The starting design is an 88-residue minibinder, and its target is a DUF192 domain-containing protein from Heliorestis.

Target sequence: MLLCLIAVAFFFLNNHSESKKTIEEIEKIIIEIETKDGEVIPLQVELADTPEKQKLGLMGRDSLSYNEGMLFVFQQDRVEGFWMKNTKIALSIAFIDSSGTFLDIQDMDPCYDVSCPTYWPDQPYRYALEVNQGWFRDQRVEEGDKLLRVP

Starting binder: MLRVLSQKETEKGLNMVVYDPDRDPDDDDAVAAVTLDLDTNEITPSPLRGGGFSDAESDDALSPDDIEVVSLRRLPDGRFDVALRRRR

Computed backbone of the complex, before any changes:
Amino acid sequence: MLLCLIAVAFFFLNNHSESKKTIEEIEKIIIEIETKDGEVIPLQVELADTPEKQKLGLMGRDSLSYNEGMLFVFQQDRVEGFWMKNTKIALSIAFIDSSGTFLDIQDMDPCYDVSCPTYWPDQPYRYALEVNQGWFRDQRVEEGDKLLRVP
Amino acid sequence: MLRVLSQKETEKGLNMVVYDPDRDPDDDDAVAAVTLDLDTNEITPSPLRGGGFSDAESDDALSPDDIEVVSLRRLPDGRFDVALRRRR
């Protein structure tokens, strides 16, 4: 009896620690968007700054808090599109150049099969910002607005 | 014949998402994102973002090295009619 309880506790503590480390690897920061009217809008984002995080994106998530998003950060200009396969959340994406200027904003719908559309940028981009669909409109964030300093 | 699910001409060439119809459409290994160099017909990887393509090197994954251009023609509307096959 006692040996089984000790073994279970040891196993639980090790699994808990490992799970906690995995969860703690999700990095969130506050970014700021300056609109053409000069308003500065804060947004909490997860960073997708590695190929693995960028490939995964928000796939499999059941929800995204209204004032949260994901910021994709690249080391060089990109031309690749975004694919919504296995993404359950209705999103909007902004493609953003290396100077932080919002280039293009598109709405993206949930999708679950190989026929999912690809959302292509109109220009090379350095950053991409995903938010809940409608958030950019609600905040009056438009093409030409600025992403202020990011990491 | 492989299916071209989407295409976009870019400064780097023709970006495509390509699907092997002999495979399960829910299998990420059945889909590849590639760039076709319009001058050389060379096909190179061009992974999509947010879509979950396999960077895990499965032996069965559709690879850019497995894709051969059969024909390529620019259409009047600016898109390309591209025929692709698996090399095996």

All structures and outcomes described here are computed predictions, and none has been tested by experiment.

The binder's loop from Leu48 to Phe53 makes backbone hydrogen bonds with target Gln54, Lys55, Gly81 and Trp83, while its Arg49 lies against target Phe74 and Phe82. Strands and neighbouring loops cover target Val79, Trp83, Val114 and Trp120. Below, residues belong to the binder unless marked as the target's, and each trial is compared with the incumbent, the best design so far.

## Trial 1: Positions 31, 49 and 79

Val31→Phe/Arg49→Tyr/Arg79→Asn is expected to be a much stronger binder and becomes the incumbent. Arg49 holds a positive charge near target Arg78. Tyrosine replaces that likely repulsion with a hydrogen bond, keeps the contacts with target Phe74 and Phe82, and adds target Gln54. On the third strand, Phe31 reaches beyond target Trp83 to target Lys85 and Val114. Position 79 has no lasting contact, so the two rings are the likelier contributors, though neither is isolated.

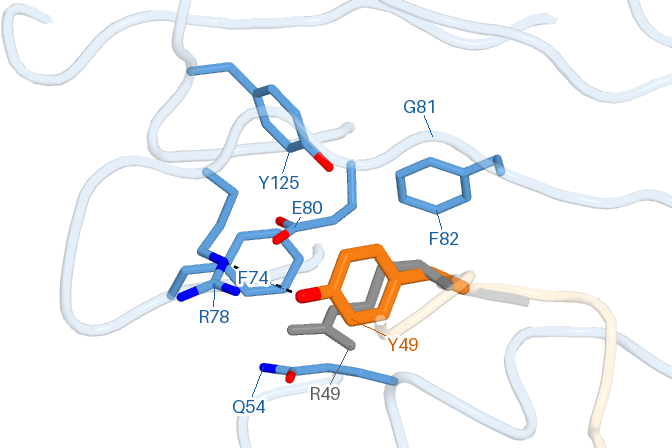
Arg49→Tyr, with the old side chain gray, the new one orange, and target residues including Phe74, Arg78 and Phe82 blue. In every panel, a dashed line is a polar contact in that particular model; the discussion ignores those that don't recur across predictions.

## Trial 2: Positions 19, 49 and 50

With Tyr19→Lys/Tyr49→Trp/Gly50→Ala, predicted affinity falls. Trp49 touches more residues but trades the hydrogen bond to target Arg78 for one to target Tyr125. Ala50 adds packing against target Phe72 and Phe82 while losing a backbone bond to target Lys55, and Lys19 only grazes target Val114. The added packing apparently fails to repay these losses.

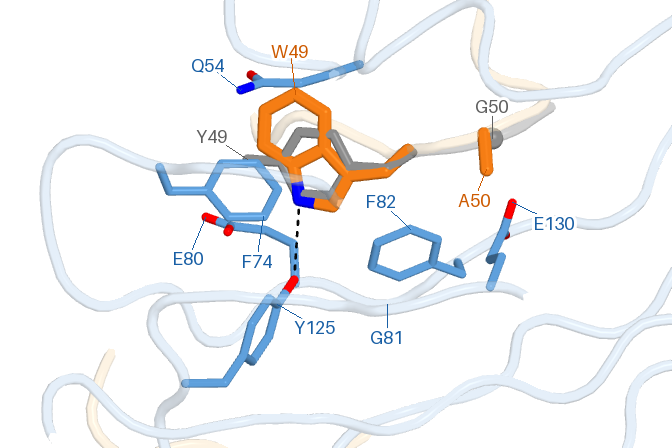
Tyr49→Trp/Gly50→Ala near target Gln54, Phe74, Phe82 and Tyr125.

## Trial 3: Positions 12, 49 and 51

Lys12→Arg/Tyr49→His/Gly51→Glu comes out far behind in the prediction. Gly51 bonds through its backbone to target Lys55 and Trp83, whereas glutamate loses both and rests on target Met59. Glycine may permit a loop shape that larger residues disfavor. His49 also lacks the bond to target Arg78, and Arg12 drops the salt bridge to target Glu80.

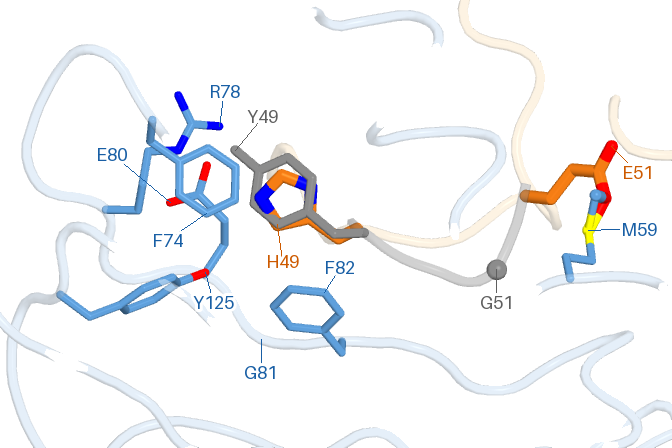
Tyr49→His/Gly51→Glu with target Met59, Phe74, Arg78 and Phe82.

## Trial 4: Positions 28, 48 and 53

The predicted effect of Asp28→Gln/Leu48→Tyr/Phe53→Asp is strongly negative. In the incumbent, Leu48 nestles among target Trp83, Thr118 and Trp120, Phe53 covers target Trp83, and Asp28 is peripheral. Crowding at 48 or charge at 53 could be responsible, but the variant cannot be placed reliably on the target, so its contacts offer no test.

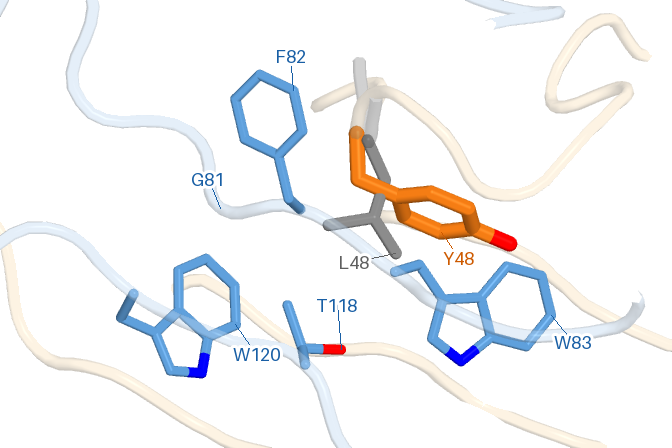
Leu48→Tyr among target Trp83, Thr118 and Trp120.

## Trial 5: Positions 17, 49 and 53

Val17→Arg/Tyr49→Arg/Phe53→Trp is a far poorer predicted binder. Arginine at 49 loses the bond to target Arg78 and the backbone pairing with target Gly81 and Trp83. Trp53 leaves target Trp83 for target Lys55, while Arg17 brings a charge to that tryptophan in place of a small hydrophobic group. Together these probably unseat the loop.

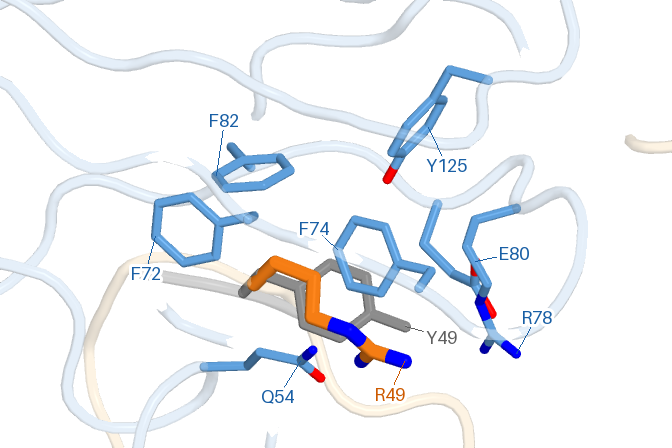
Tyr49→Arg beside target Phe72, Phe74, Arg78 and Phe82.

## Trial 6: Position 41

Asn41→Asp leaves predicted affinity about the same and is not kept. Neither side chain at this fourth-strand site makes steady contact with the target, which probably explains why the new charge matters little.

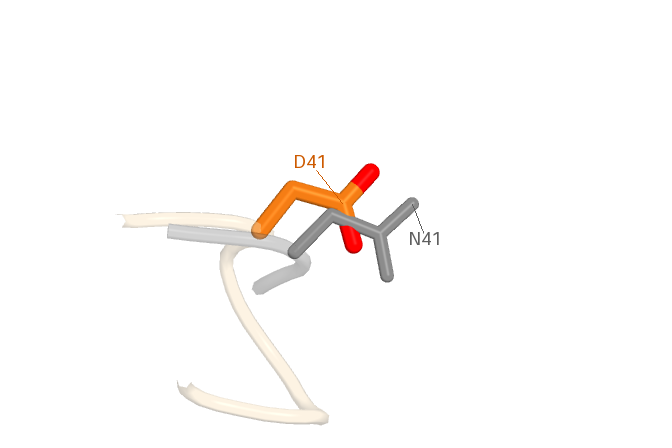
Asn41→Asp, with no target residue near enough to show.

## Trial 7: Position 17

Val17→Ile comes out level in the prediction, so the incumbent stays. The longer side chain on the second strand keeps target Trp83 and reaches target Thr118, while Leu48 loses touch with target Phe82. Packing seems to be merely redistributed.

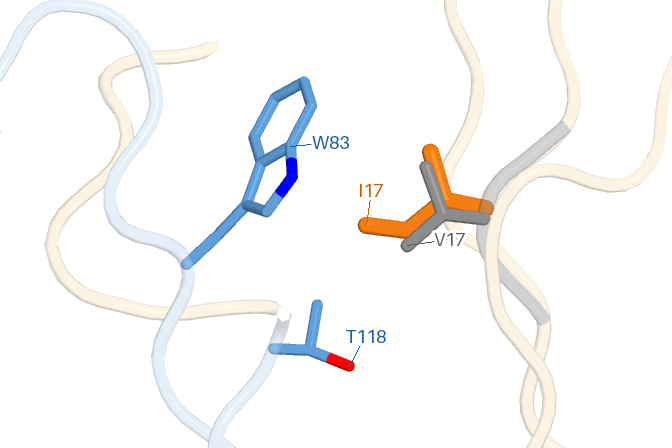
Val17→Ile beside target Trp83 and Thr118.

## Trial 8: Position 25

The predicted effect of Pro25→Ser is neutral, and proline is retained. Serine still lies against target Val114, although this loop position loses its backbone bond to target Lys85 and Phe31 slips off target Val114. Those two contacts appear dispensable here.

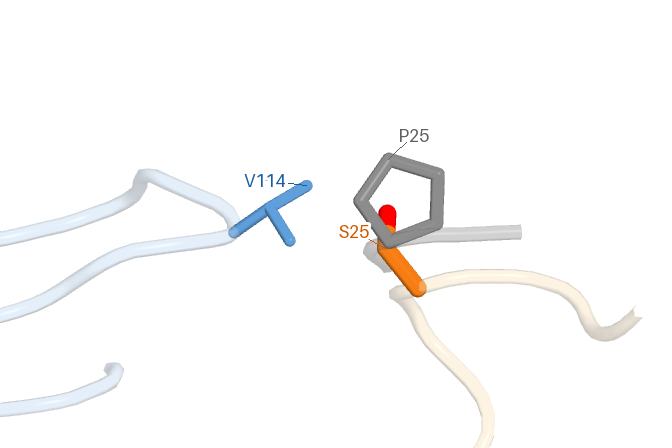
Pro25→Ser next to target Val114.

## Trial 9: Positions 5, 31 and 46

Leu5→Glu/Phe31→Ser/Ser46→Val is expected to be a weaker binder. Glu5 gains a hydrogen bond to target Ser115, and Val46 settles against target Glu80. However, where Phe31 spans target Trp83, Lys85 and Val114, serine scarcely reaches the tryptophan. Losing this hydrophobic cover is a plausible cause.

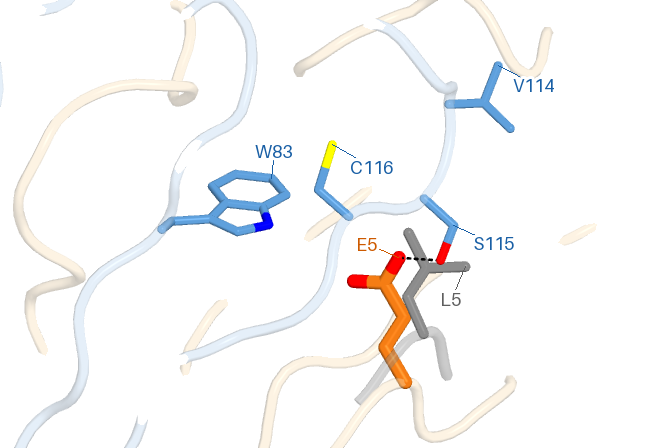
Leu5→Glu near target Val114, Ser115 and Cys116.

## Trial 10: Position 49

Predicted affinity falls with Tyr49→Ile. Isoleucine preserves the backbone bonds and packs among the target's phenylalanines, but loses the hydrogen bond to target Arg78. Contacts from Thr10 and Lys12 to target Val79 and Glu80, respectively, also disappear. This single change suggests that hydrophobic packing is only part of what tyrosine supplies.

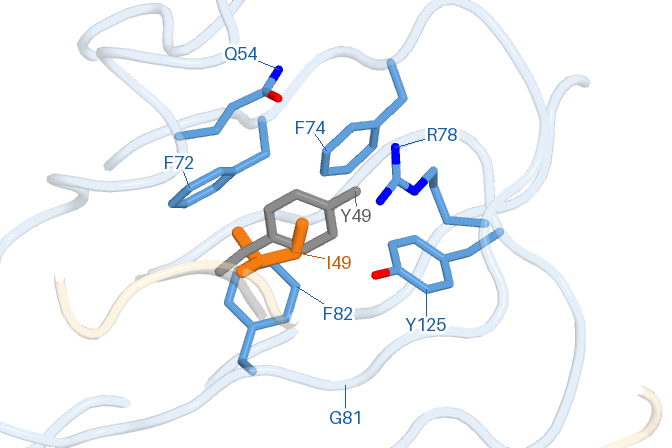
Tyr49→Ile with target Phe72, Phe74, Arg78 and Phe82.

## Trial 11: Positions 19, 47 and 49

Tyr19→Leu/Pro47→Lys/Tyr49→Phe roughly ties with the incumbent in the prediction and is set aside. Phe49 has no hydroxyl, yet stays in contact with target Arg78 through packing. Leu19 leaves target Val114, and Lys47 brings a like charge near target Arg78. New links from Ser6 to target Trp120 and from Lys8 to target Asp122 may offset these costs.

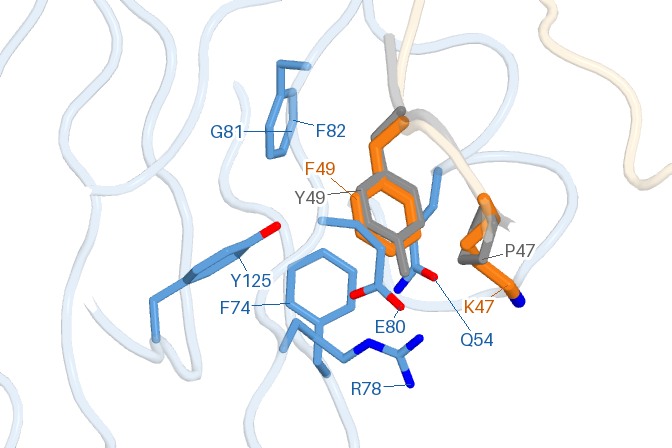
Pro47→Lys/Tyr49→Phe near target Phe74, Arg78, Glu80 and Phe82.

## Trial 12: Positions 25, 31 and 49

With Pro25→Ala/Phe31→Ile/Tyr49→Thr, predicted affinity holds steady and the incumbent remains. Ala25 has little contact, but Ile31 keeps hydrophobic cover on target Trp83 and Val114. Thr49 loses target Phe74 while preserving the hydrogen bond to target Arg78. In this combination a ring at 49 is unnecessary, perhaps because the arginine is still engaged.

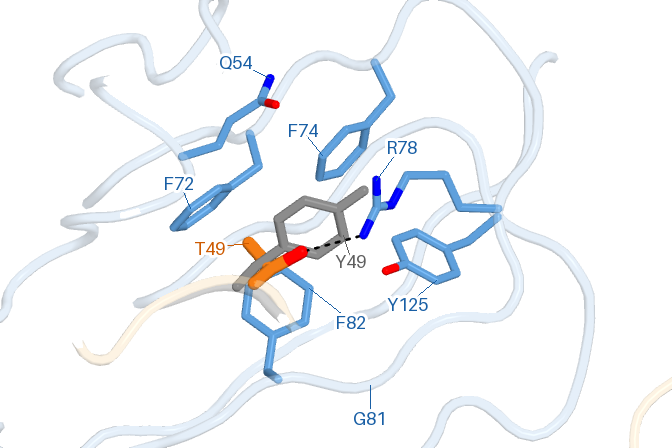
Tyr49→Thr with target Gln54, Phe72, Arg78 and Phe82.

## Trial 13: Position 53

Phe53→Leu is a better predicted binder and becomes the incumbent. Both side chains rest on target Trp83. Tyr49 gains contact with target Glu80, while Phe31 and Leu48 shed some packing. The smaller leucine may let the loop settle more comfortably, but the contacts do not clearly explain the gain.

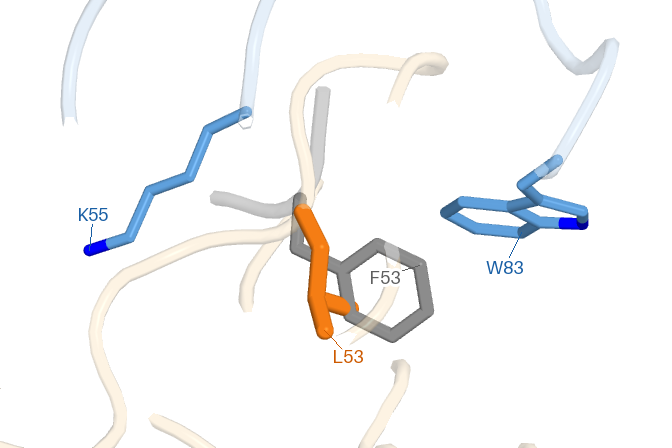
Phe53→Leu beside target Lys55 and Trp83.

## Trial 14: Positions 12, 47 and 82

Lys12→Glu/Pro47→Met/Val82→Pro comes out ahead in the prediction, and all three changes carry forward. Glu12 removes a like-charge pairing with target Arg78 but creates one with target Glu80, formerly a salt-bridge partner, so charge alone gives no clear explanation. Met47 lies against target Glu80 as proline does, and position 82 has no steady contact. Tyr49 gains a hydrogen bond to target Glu80, and Ser6 switches its bond from target Thr118 to target Trp120. These indirect adjustments may contribute.

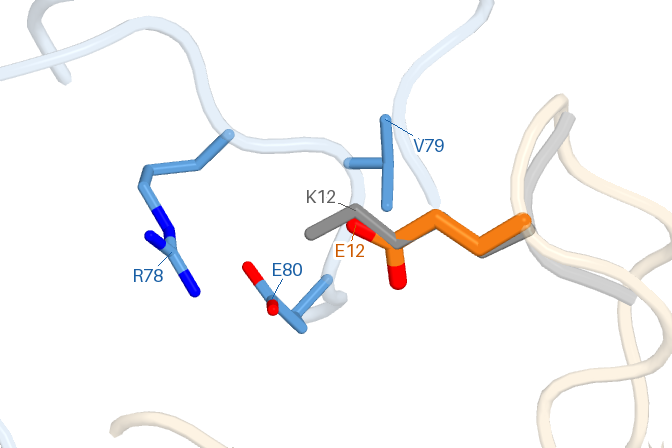
Lys12→Glu near target Arg78, Val79 and Glu80.

## Trial 15: Positions 5, 16 and 48

With Leu5→Ala/Met16→Leu/Leu48→Ala, predicted affinity falls sharply. The leucines at 5 and 48 press against target Ser115 and Trp83, respectively, whereas the alanines only brush the surface. Position 16 loses a marginal contact with target Trp120. The shortened side chains probably leave the interface underfilled.

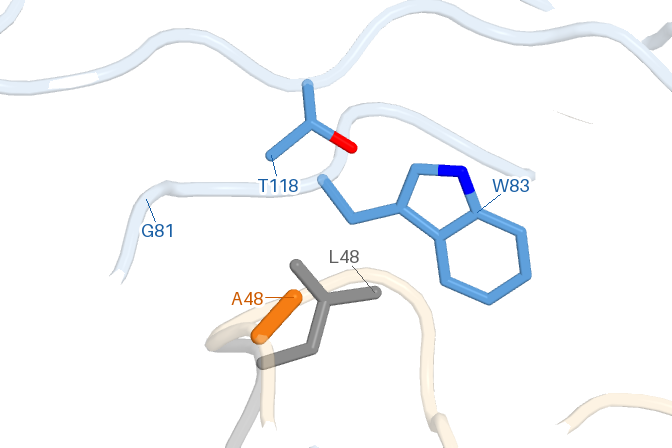
Leu48→Ala with target Gly81, Trp83 and Thr118.

## Trial 16: Positions 19, 48 and 49

Tyr19→Phe/Leu48→Phe/Tyr49→Phe is expected to be a much weaker binder. Positions 19 and 48 keep their partners, but 49 loses its hydrogen bonds to target Arg78 and Glu80 and its backbone bond to target Gly81. Since Phe49 is tolerated in trial 11, the bulk of Phe48 may be displacing the loop, or the hydroxyl may matter more in this incumbent.

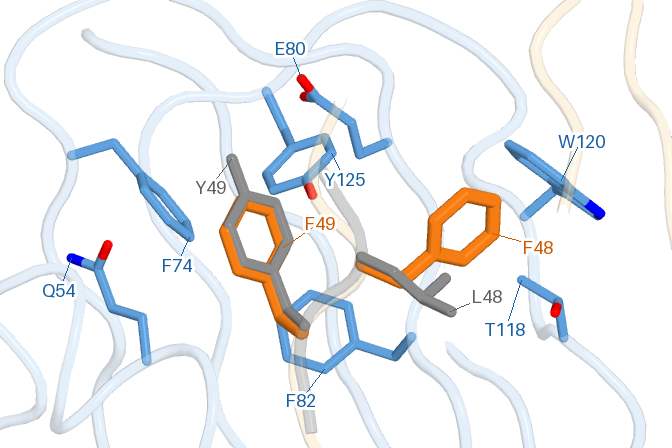
Leu48→Phe/Tyr49→Phe among target Phe74, Glu80, Phe82 and Trp120.

## Trial 17: Positions 8, 10 and 17

Lys8→Phe/Thr10→Gln/Val17→Gln has a large negative predicted effect. Phe8 stays on target Trp120, Gln10 exchanges packing for hydrogen bonds to the backbone of target Val79 and Pro121, and position 17 shifts from target Thr118 to target Trp83. Ser6 loses its bond to target Trp120, and Glu12 leaves target Val79. The new polar contacts may be poor substitutes for that arrangement.

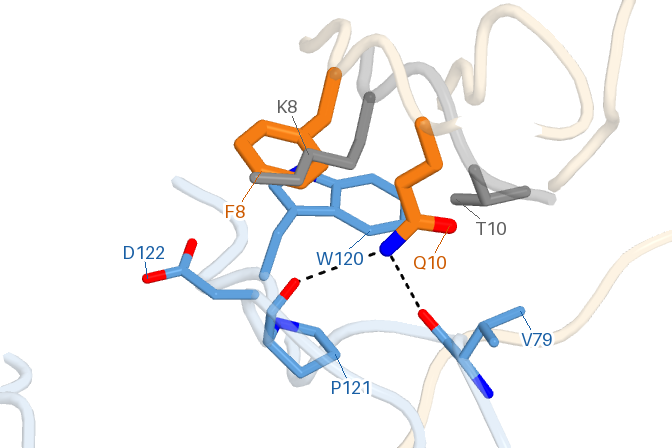
Lys8→Phe/Thr10→Gln near target Val79, Trp120, Pro121 and Asp122.

## Trial 18: Position 8

Lys8→Leu comes out far behind in the prediction. Leucine still touches target Trp120, but Ser6 again loses its bond there, and Thr10 and Glu12 both come off target Val79. Lysine, which can lay its carbon chain on a ring while keeping its charged tip in water, may position the first strand and the following loop in a way that purely hydrophobic residues do not.

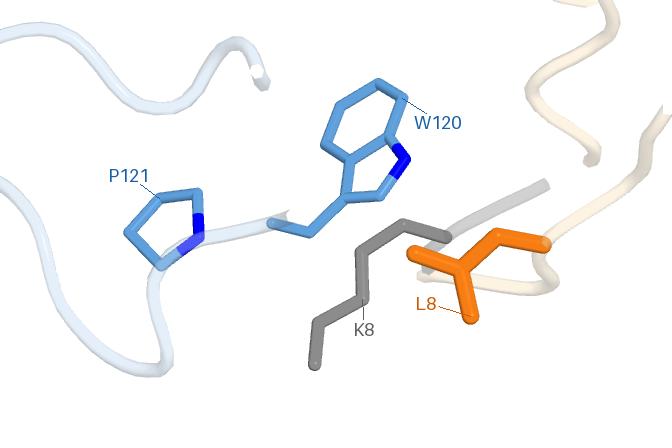
Lys8→Leu beside target Trp120 and Pro121.

## The resulting design

The best design is that of trial 14, which also inherits the changes of trials 1 and 13. Its modelled interface is confident, and it is expected to be a much stronger binder than the starting design.

Final binder: MLRVLSQKETEEGLNMVVYDPDRDPDDDDAFAAVTLDLDTNEITPSMLYGGGLSDAESDDALSPDDIEVVSLRRLPDGNFDPALRRRR

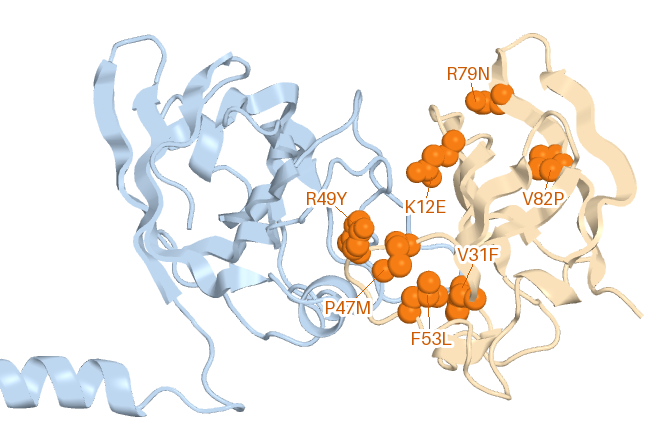
The final complex, with the target pale blue, the binder pale orange, and side chains that differ from the start as orange spheres.

The predictions favor a binder loop whose backbone pairs with target Gln54, Lys55, Gly81 and Trp83, with glycines retained at 50 to 52. Position 49 does best when it packs into the target's aromatic patch and also engages target Arg78. Tyrosine does both, and phenylalanine or threonine can do so in some combinations. Around target Trp83, the favored side chains are hydrophobic and closely sized: leucine at 48 and 53, and phenylalanine or possibly isoleucine at 31. Lys8 is favored against target Trp120, with Ser6 bonding alongside and residues 10 to 12 covering target Val79.

Single changes argue against isoleucine at 49 and leucine at 8. Combined changes suggest, less directly, avoiding arginine at 49, glutamate at 51, serine at 31, alanine or an aromatic ring at 48, aspartate or tryptophan at 53, and long polar side chains at 17. Across these predictions, preserving the fit of the loop and first strand appears to matter more than adding contacts.